User: The target is an MFS transporter permease from Desulfosarcina: MKNSDPPTAEARLPEVVIPKENAVFWMDDRGRWCNRHGRFTHKRIIDHFNRAIRRDKDGYYLTQTRGDVREKVYFNYVDTPLFVSRVITRHPIELVLNTGETMNLDPAGLFVDADQLYLRRGDERIRFGERSLMAMAPYLEEGADGFYLCIGDRRWPIPAHAPCP

The starting nanobody, numbered sequentially, is: EVQLVESGGGVVQPGRSLRLSCAASGFTISYFYMHWVRQAPGKGLEWIGNIGLGGNTDYNPSLKSLVTISRDDSTNTLYLQMNSLRAEDTAIYYCARSLPIPPPDDIGFFDSWGKGTLVTVSS

Folding the sequences together gives this model.
């Protein structure tokens, strides 16, 4: 018997919210964190920010619980704040996101848009970064009518996202 | 322009209390983690503690019983209350600002610092 909702579904910590227009950092088009001093370079801070990414009806935010308070800081980004940071070549292929989440590759979710590879997950899109795209390269083949994901003797078409007229 | 200006330092007798202030301008202090750090003569920097976005405080365990950090959002001012001062509390005291969501175990990145205020504990 599955448990119902998490223990905090009805009892919420008080929240401190910083709206997007007041945030002092943002994510650029390649998933890098930035502030007025430039791009973040300290790995511990980058990893901490990435692990803190969450989403709700108002958008993407960073969250952290401090004592009895839940902090939420919404932030600006260009494309998507979700990136595949590592591809692990197993059966099935395993993906590690910048958030630290792991998941199995679902070939039916792959698509290309503006020469970038994405994975659809619900109404979110996850972008393959440069390293992870290179790691996918052995499984990608270009045919006469587009790209395919090829694993063993199985093939899946990778649709192109055509602009909506 | 971001500025942090500490005040309230001076010469104080052992056993007394002292409250330091840090006036912030150019940003809203409740949108950042704010910190107190000190440097005793001939020693490295010592983190005293911080106050987070919701007003929760965290302290260096060795100093926790002696210090209290607070802030006044209406005046954009951070405070450090120090009690039962000892000679080893002689130091330059700095306030500093860090990112809104800093790692809990890494306090090494502050993007703005004050010039410090000297506290001398001497009889």
């Amino acid at each position: 018997m599955k448990n119902s909702d998490p223990p905090t579904a009805e009892a919420r910590l008080p929240e401190v919210v910083i709206p997007k227009e007041n945030a002092v950092f943002w994510m650029d088009d390649r998933g890098r964190w930035c502030n007025r001093h430039g791009r973040f370079t300290h790995k511990r801070i980058i990893d901490h920010f990435n692990r803190a990414i969450r989403r709700d009806k108002d958008g993407y935010y960073l969250t952290q619980t401090r004592g009895d308070v839940r902090e939420k800081v919404y932030f600006n980004y260009v494309d998507t704040p979700l990136f595949v940071s590592r591809v692990i070549t197993r059966h099935p292929i395993e993906l590690v996101l910048n958030t630290g989440e792991t998941m199995n590759l679902d070939p039916a979710g792959l698509f290309v848009d503006a020469d970038q590879l994405y994975l659809r997950r619900g109404d979110e899109r996850i972008r393959f970064g440069e390293r992870s795209l290179m790691a996918m390269a052995p499984y990608l083949e270009e045919g006469a009518d587009g790209f395919y994901l090829c694993i063993g003797d199985r093939r899946w078409p990778i649709p192109a996202h055509a602009p909506c007229p | 322009e971001v500025q942090l200006v500490e005040s309230g330092g001076g010469v104080v007798q052992p056993g007394r209390s002292l409250r330091l202030s840090c006036a912030a301008s150019g940003f809203t202090i409740s949108y950042f983690y704010m910190h107190w750090v000190r440097q005793a003569p001939g020693k490295g920097l010592e983190w005293i503690g911080n106050i987070g976005l919701g007003g929760n405080t965290d302290y260096n365990p060795s100093l926790k019983s002696l210090v209290t950090i607070s802030r006044d959002d209406s005046t954009n001012t951070l405070y450090l209350q120090m009690n039962s001062l000892r000679a080893e509390d002689t130091a330059i005291y700095y306030c500093a600002r860090s990112l809104p969501i800093p790692p809990p175990d890494d306090i090494g990145f502050f993007d703005s610092w004050g010039k410090g205020t000297l506290v001398t504990v001497s009889s």

Model: All structures and outcomes here are computed predictions, and none has been tested in the lab.

User: What do the binder mutations D58Y and P102D do?

Model: D58 in CDR2 grazes target R66, and P102 in CDR3 makes a backbone hydrogen bond to target H48. The candidate ranks worse and is dropped. It has no reliable pose, but a charge at 102 may sit poorly beside the target's nonpolar helix residues.

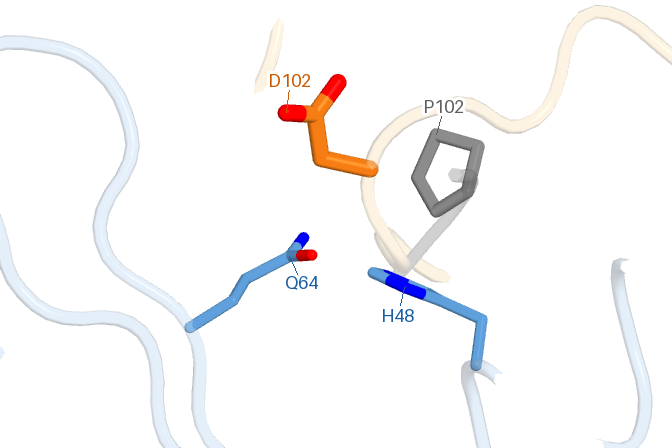
P102D near target H48 and Q64, with the old side chain gray, the new orange and the target blue. Dashes in these pictures mark polar contacts in a single prediction; the text counts only contacts that most of the models share.

User: How about Y33N with L99V?

Model: Y33 in CDR1 hydrogen-bonds to target Q64 and E71 and lies against R66, while L99 in CDR3 meets target F40, I45 and F49. Predicted affinity falls sharply. The placement is uncertain, though both shorter side chains probably fail to reach their partners.

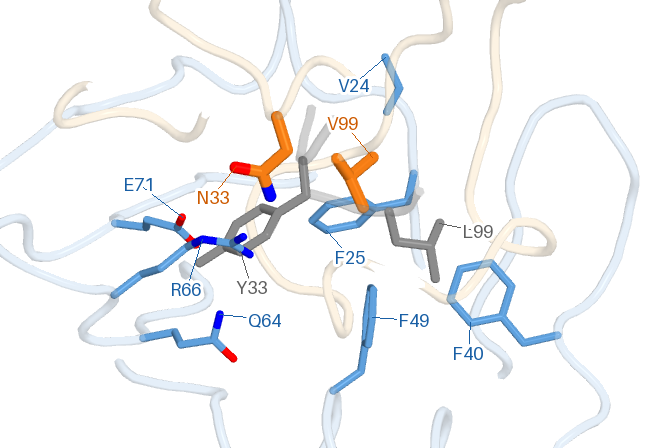
L99V and Y33N near target F40, F49, Q64, R66 and E71.

User: And Y31R, I101L and P102V together?

Model: Y31 in CDR1 touches target I18 and hydrogen-bonds to N22. I101 in CDR3 contacts target H48, Q64 and V73 and, like P102, makes a backbone hydrogen bond to H48. This candidate is expected to be a much stronger binder and becomes the parent sequence.

R31 keeps the bond to target N22 and reaches V24. L101 keeps its backbone bond and meets target F49 and L62, while V102 rests on target I45. Better nonpolar packing may outweigh a lost salt bridge between binder D105 and target R44, but no single mutation can take the credit.

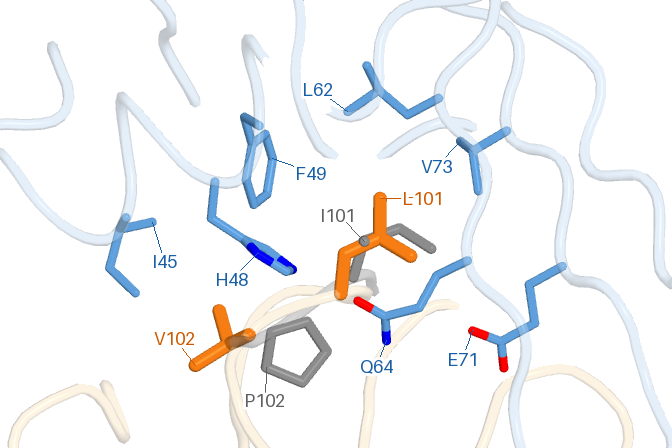
I101L and P102V among target I45, H48, F49, L62 and Q64.

User: What happens with L101I, V102L and F109Y?

Model: In CDR3, L101 touches target F49, L62 and Q64, V102 touches I45, and F109 lies against target H42, R44 and I45. Predicted affinity falls, so the parent sequence stays. I101 reaches target T63 and V73, L102 adds target F49, and Y109 hydrogen-bonds to target R44. These plausible contacts do not explain the decline.

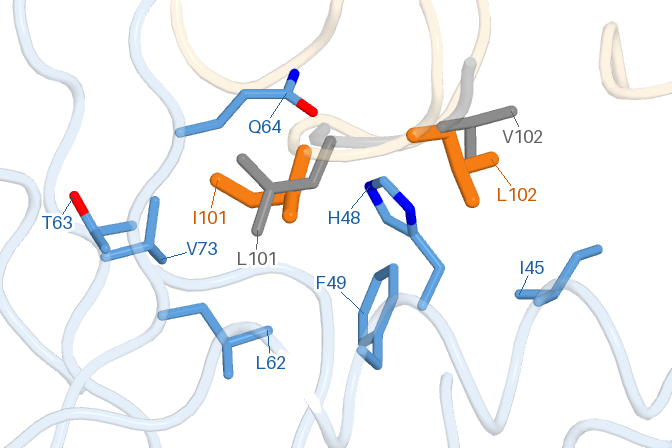
L101I and V102L among target I45, F49, L62, T63 and V73.

User: What about Y33H, G52A and L99K?

Model: Y33 bonds to target Q64 and E71, G52 in CDR2 skims target R66 and E71, and L99 leans on target F40. The candidate ranks far worse. No dependable pose emerges; histidine may miss tyrosine's bonds, and lysine would bring charge to a nonpolar patch.

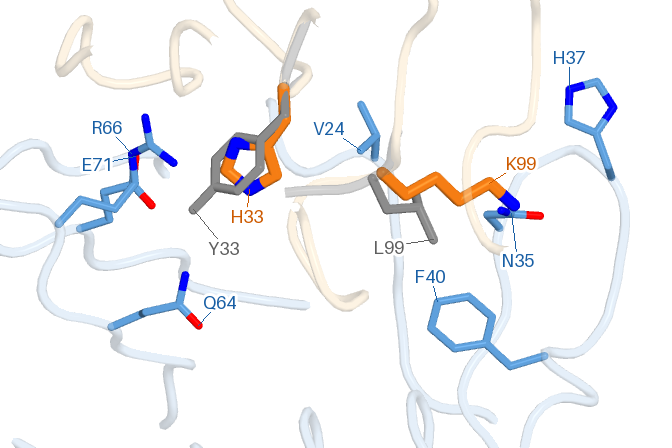
Y33H and L99K overlaid on the parent's pose, near target F40, Q64 and E71.

User: Suppose the mutations are Y33F, I51N and L53V?

Model: Y33 bonds to target Q64 and E71. In CDR2, I51 brushes target R66, and L53 holds target E71 through packing and a backbone hydrogen bond. A much weaker binder is expected, with no trustworthy pose. Phenylalanine lacks tyrosine's hydrogen-bonding hydroxyl, a possible cause, though either CDR2 change could contribute.

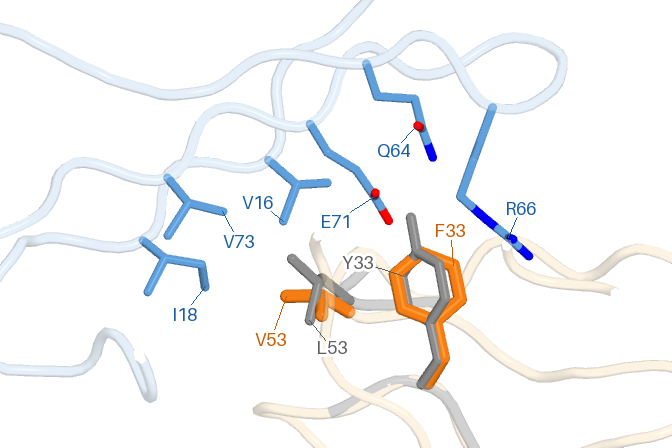
Y33F and L53V overlaid on the parent's pose, near target I18, Q64, R66 and E71.

User: How do G54W, T57E and F109Q fare?

Model: In CDR2, G54 lightly touches target V16 and E71, and T57 grazes target R66. F109 covers target H42, R44 and I45. Predicted affinity drops steeply, and the new contacts are uncertain. Tryptophan may crowd the CDR2 turn, and polar glutamine may suit target I45 poorly.

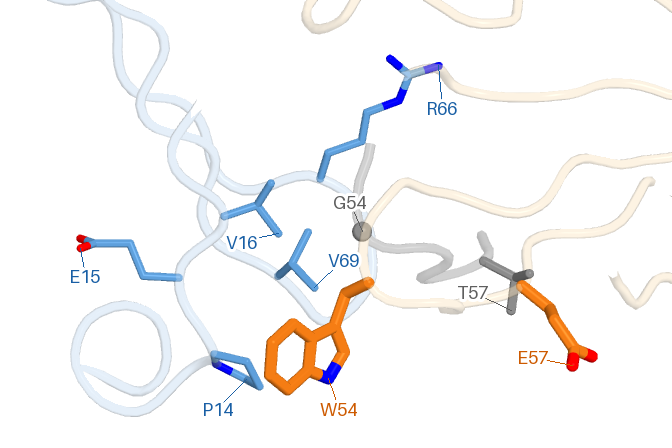
G54W and T57E near target P14, E15, V16, R66 and V69.

User: And G26S with Y33E?

Model: G26 in CDR1 hardly reaches target R36, whereas Y33 engages target Q64, R66 and E71. This pair ranks far worse and cannot be placed reliably. Glutamate removes the ring and may be repelled by target E71.

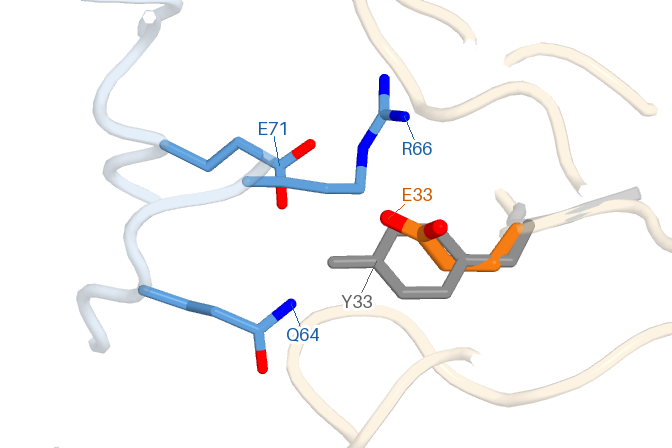
Y33E near target Q64, R66 and E71.

User: What comes of R31Q and P100L?

Model: R31 bonds to target N22 and touches V24, and P100 in CDR3 nestles against target V24 and F25. The candidate is expected to bind much more weakly. Its pose is unresolved, but losing proline's rigid ring may loosen the loop.

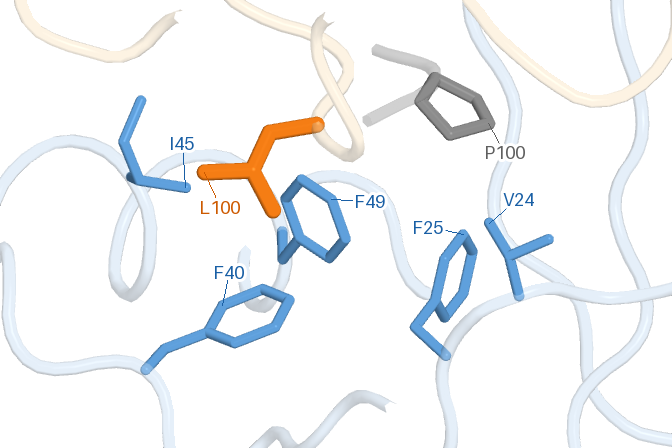
P100L overlaid on the parent's pose, near target V24, F25, F40, I45 and F49.

User: What about F32S and I51G?

Model: F32 in CDR1 rests on target V24, while I51 only skims target R66. Predicted affinity falls a long way, with no credible pose. Serine probably gives up the nonpolar contact, and glycine may weaken the support beneath CDR2.

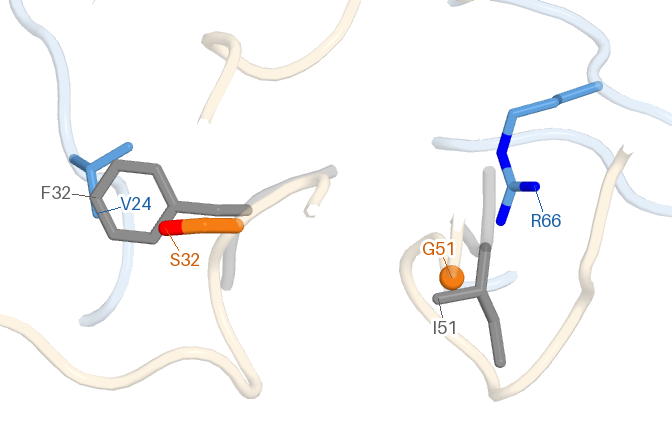
F32S and I51G with target V24 and R66.

User: How does T57P with F109I do?

Model: T57 has only a glancing contact with target R66, and F109 lies against target H42, R44 and I45. Predicted affinity rises, and this becomes the parent sequence. P57 still just brushes R66, and I109 retains only I45. Binder Y33 and L101 also lose packing against target R66 and Q64, respectively. The contacts do not account for the gain, though proline might steady CDR2.

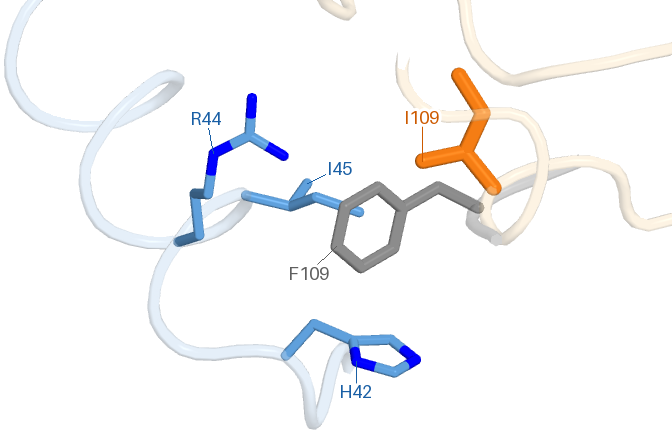
F109I beside target H42, R44 and I45.

User: What do R31Y and L101A do?

Model: R31 bonds to target N22, and L101 now sits among target F25, F49, L62, E71 and V73. The candidate ranks far worse. Y31 keeps the N22 bond and adds target I18 and V24, but A101 retains only its backbone bond to target H48, and binder P100 loses target V24. Emptying the pocket around 101 seems the likelier cause, although the mutations are not tested separately.

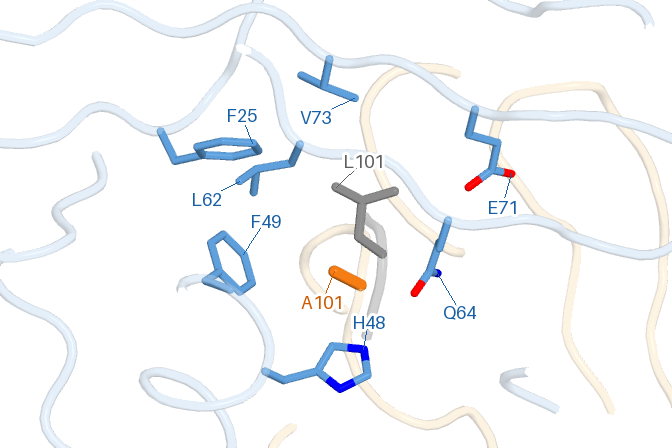
L101A among target F25, H48, F49, L62, E71 and V73.

User: And I51E, G52F and N56D?

Model: I51 and G52 both graze target R66, with G52 also near E71. N56 in CDR2 makes a backbone hydrogen bond to target R66 and touches V69. Much weaker binding is predicted, without a settled pose. Phenylalanine may not fit in glycine's space, and the new negative charges may be unwelcome near target E71.

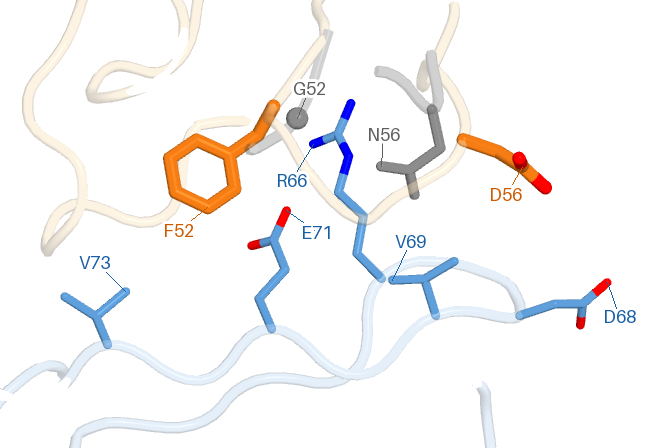
N56D and G52F overlaid on the parent's pose, near target R66, D68, V69 and E71.

User: What happens with R31H and P100F?

Model: R31 hydrogen-bonds to target N22, and P100 sits against target V24 and F25. Predicted affinity falls sharply. H31 touches N22 without the bond, and F100 leaves V24 to spread over target F25, L62, T63, Q64, E71 and V73. Binder N50 loses its backbone bond to target R66, and binder R97 its bond to target H37. The large ring may intrude on L101's pocket and shift the interface.

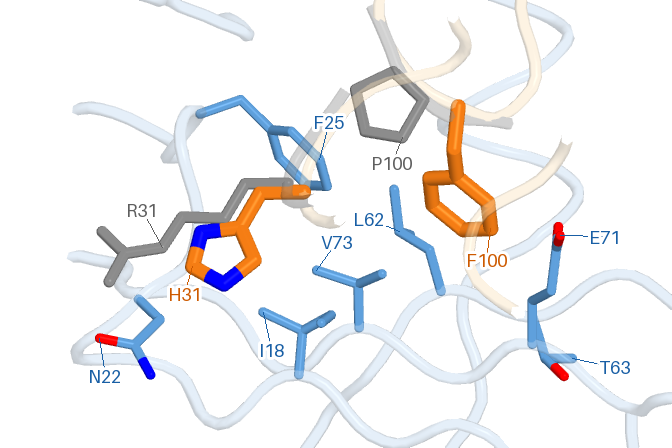
P100F and R31H near target N22, F25, L62, E71 and V73.

User: How about N50Q, I51S and L53Q?

Model: In CDR2, N50 hydrogen-bonds to target R66, I51 brushes it, and L53 lies against target E71 with a backbone bond. This candidate ranks far worse, and its placement is unreliable. A longer side chain at 50 may misalign the bonds, while polar residues at 51 and 53 may cost packing.

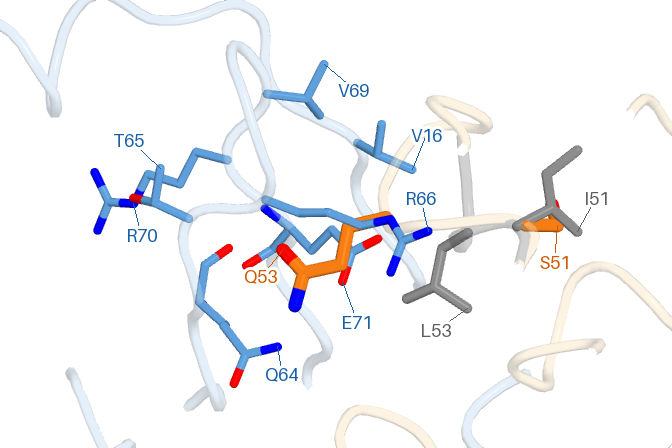
L53Q and I51S overlaid on the parent's pose, near target V16, R66, V69 and E71.

User: Which design is best overall, and what does this target want?

Model: The best carries Y31R, T57P, I101L, P102V and F109I. It ranks far better than the start and has a confidently predicted interface: EVQLVESGGGVVQPGRSLRLSCAASGFTISRFYMHWVRQAPGKGLEWIGNIGLGGNPDYNPSLKSLVTISRDDSTNTLYLQMNSLRAEDTAIYYCARSLPLVPPDDIGIFDSWGKGTLVTVSS

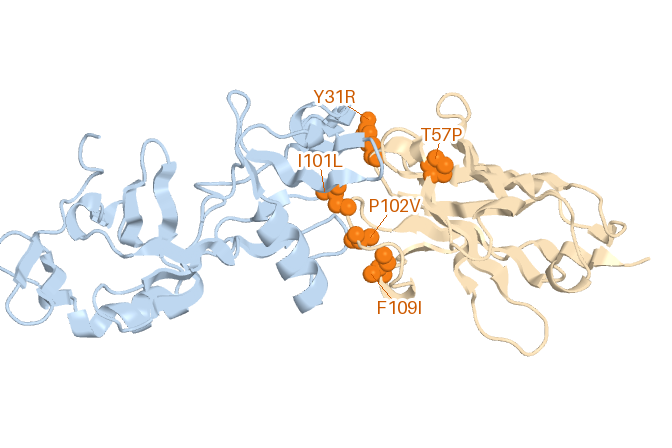
The final complex, with the target pale blue, the binder pale orange and the mutated side chains as orange spheres.

The predictions favor a nonpolar CDR3 surface of moderately sized side chains: L99 on target F40 and F49, P100 on target V24 and F25, L101 in the pocket of target F25, F49, L62 and V73, and I109 on target I45. Beside these, binder D105 and D106 form salt bridges with target R44.

They also favor keeping the surrounding hydrogen bonds, from R31 to target N22, from Y33 to target Q64 and E71, and from N50, L53 and N56 to target R66 or E71, along with F32 against target V24.

Candidates rank worse when they replace binder Y33, I51, L99 or P100, shrink L101, or enlarge G52 or G54. Those changes look best avoided, although each comes with other mutations, so its individual cost is an inference.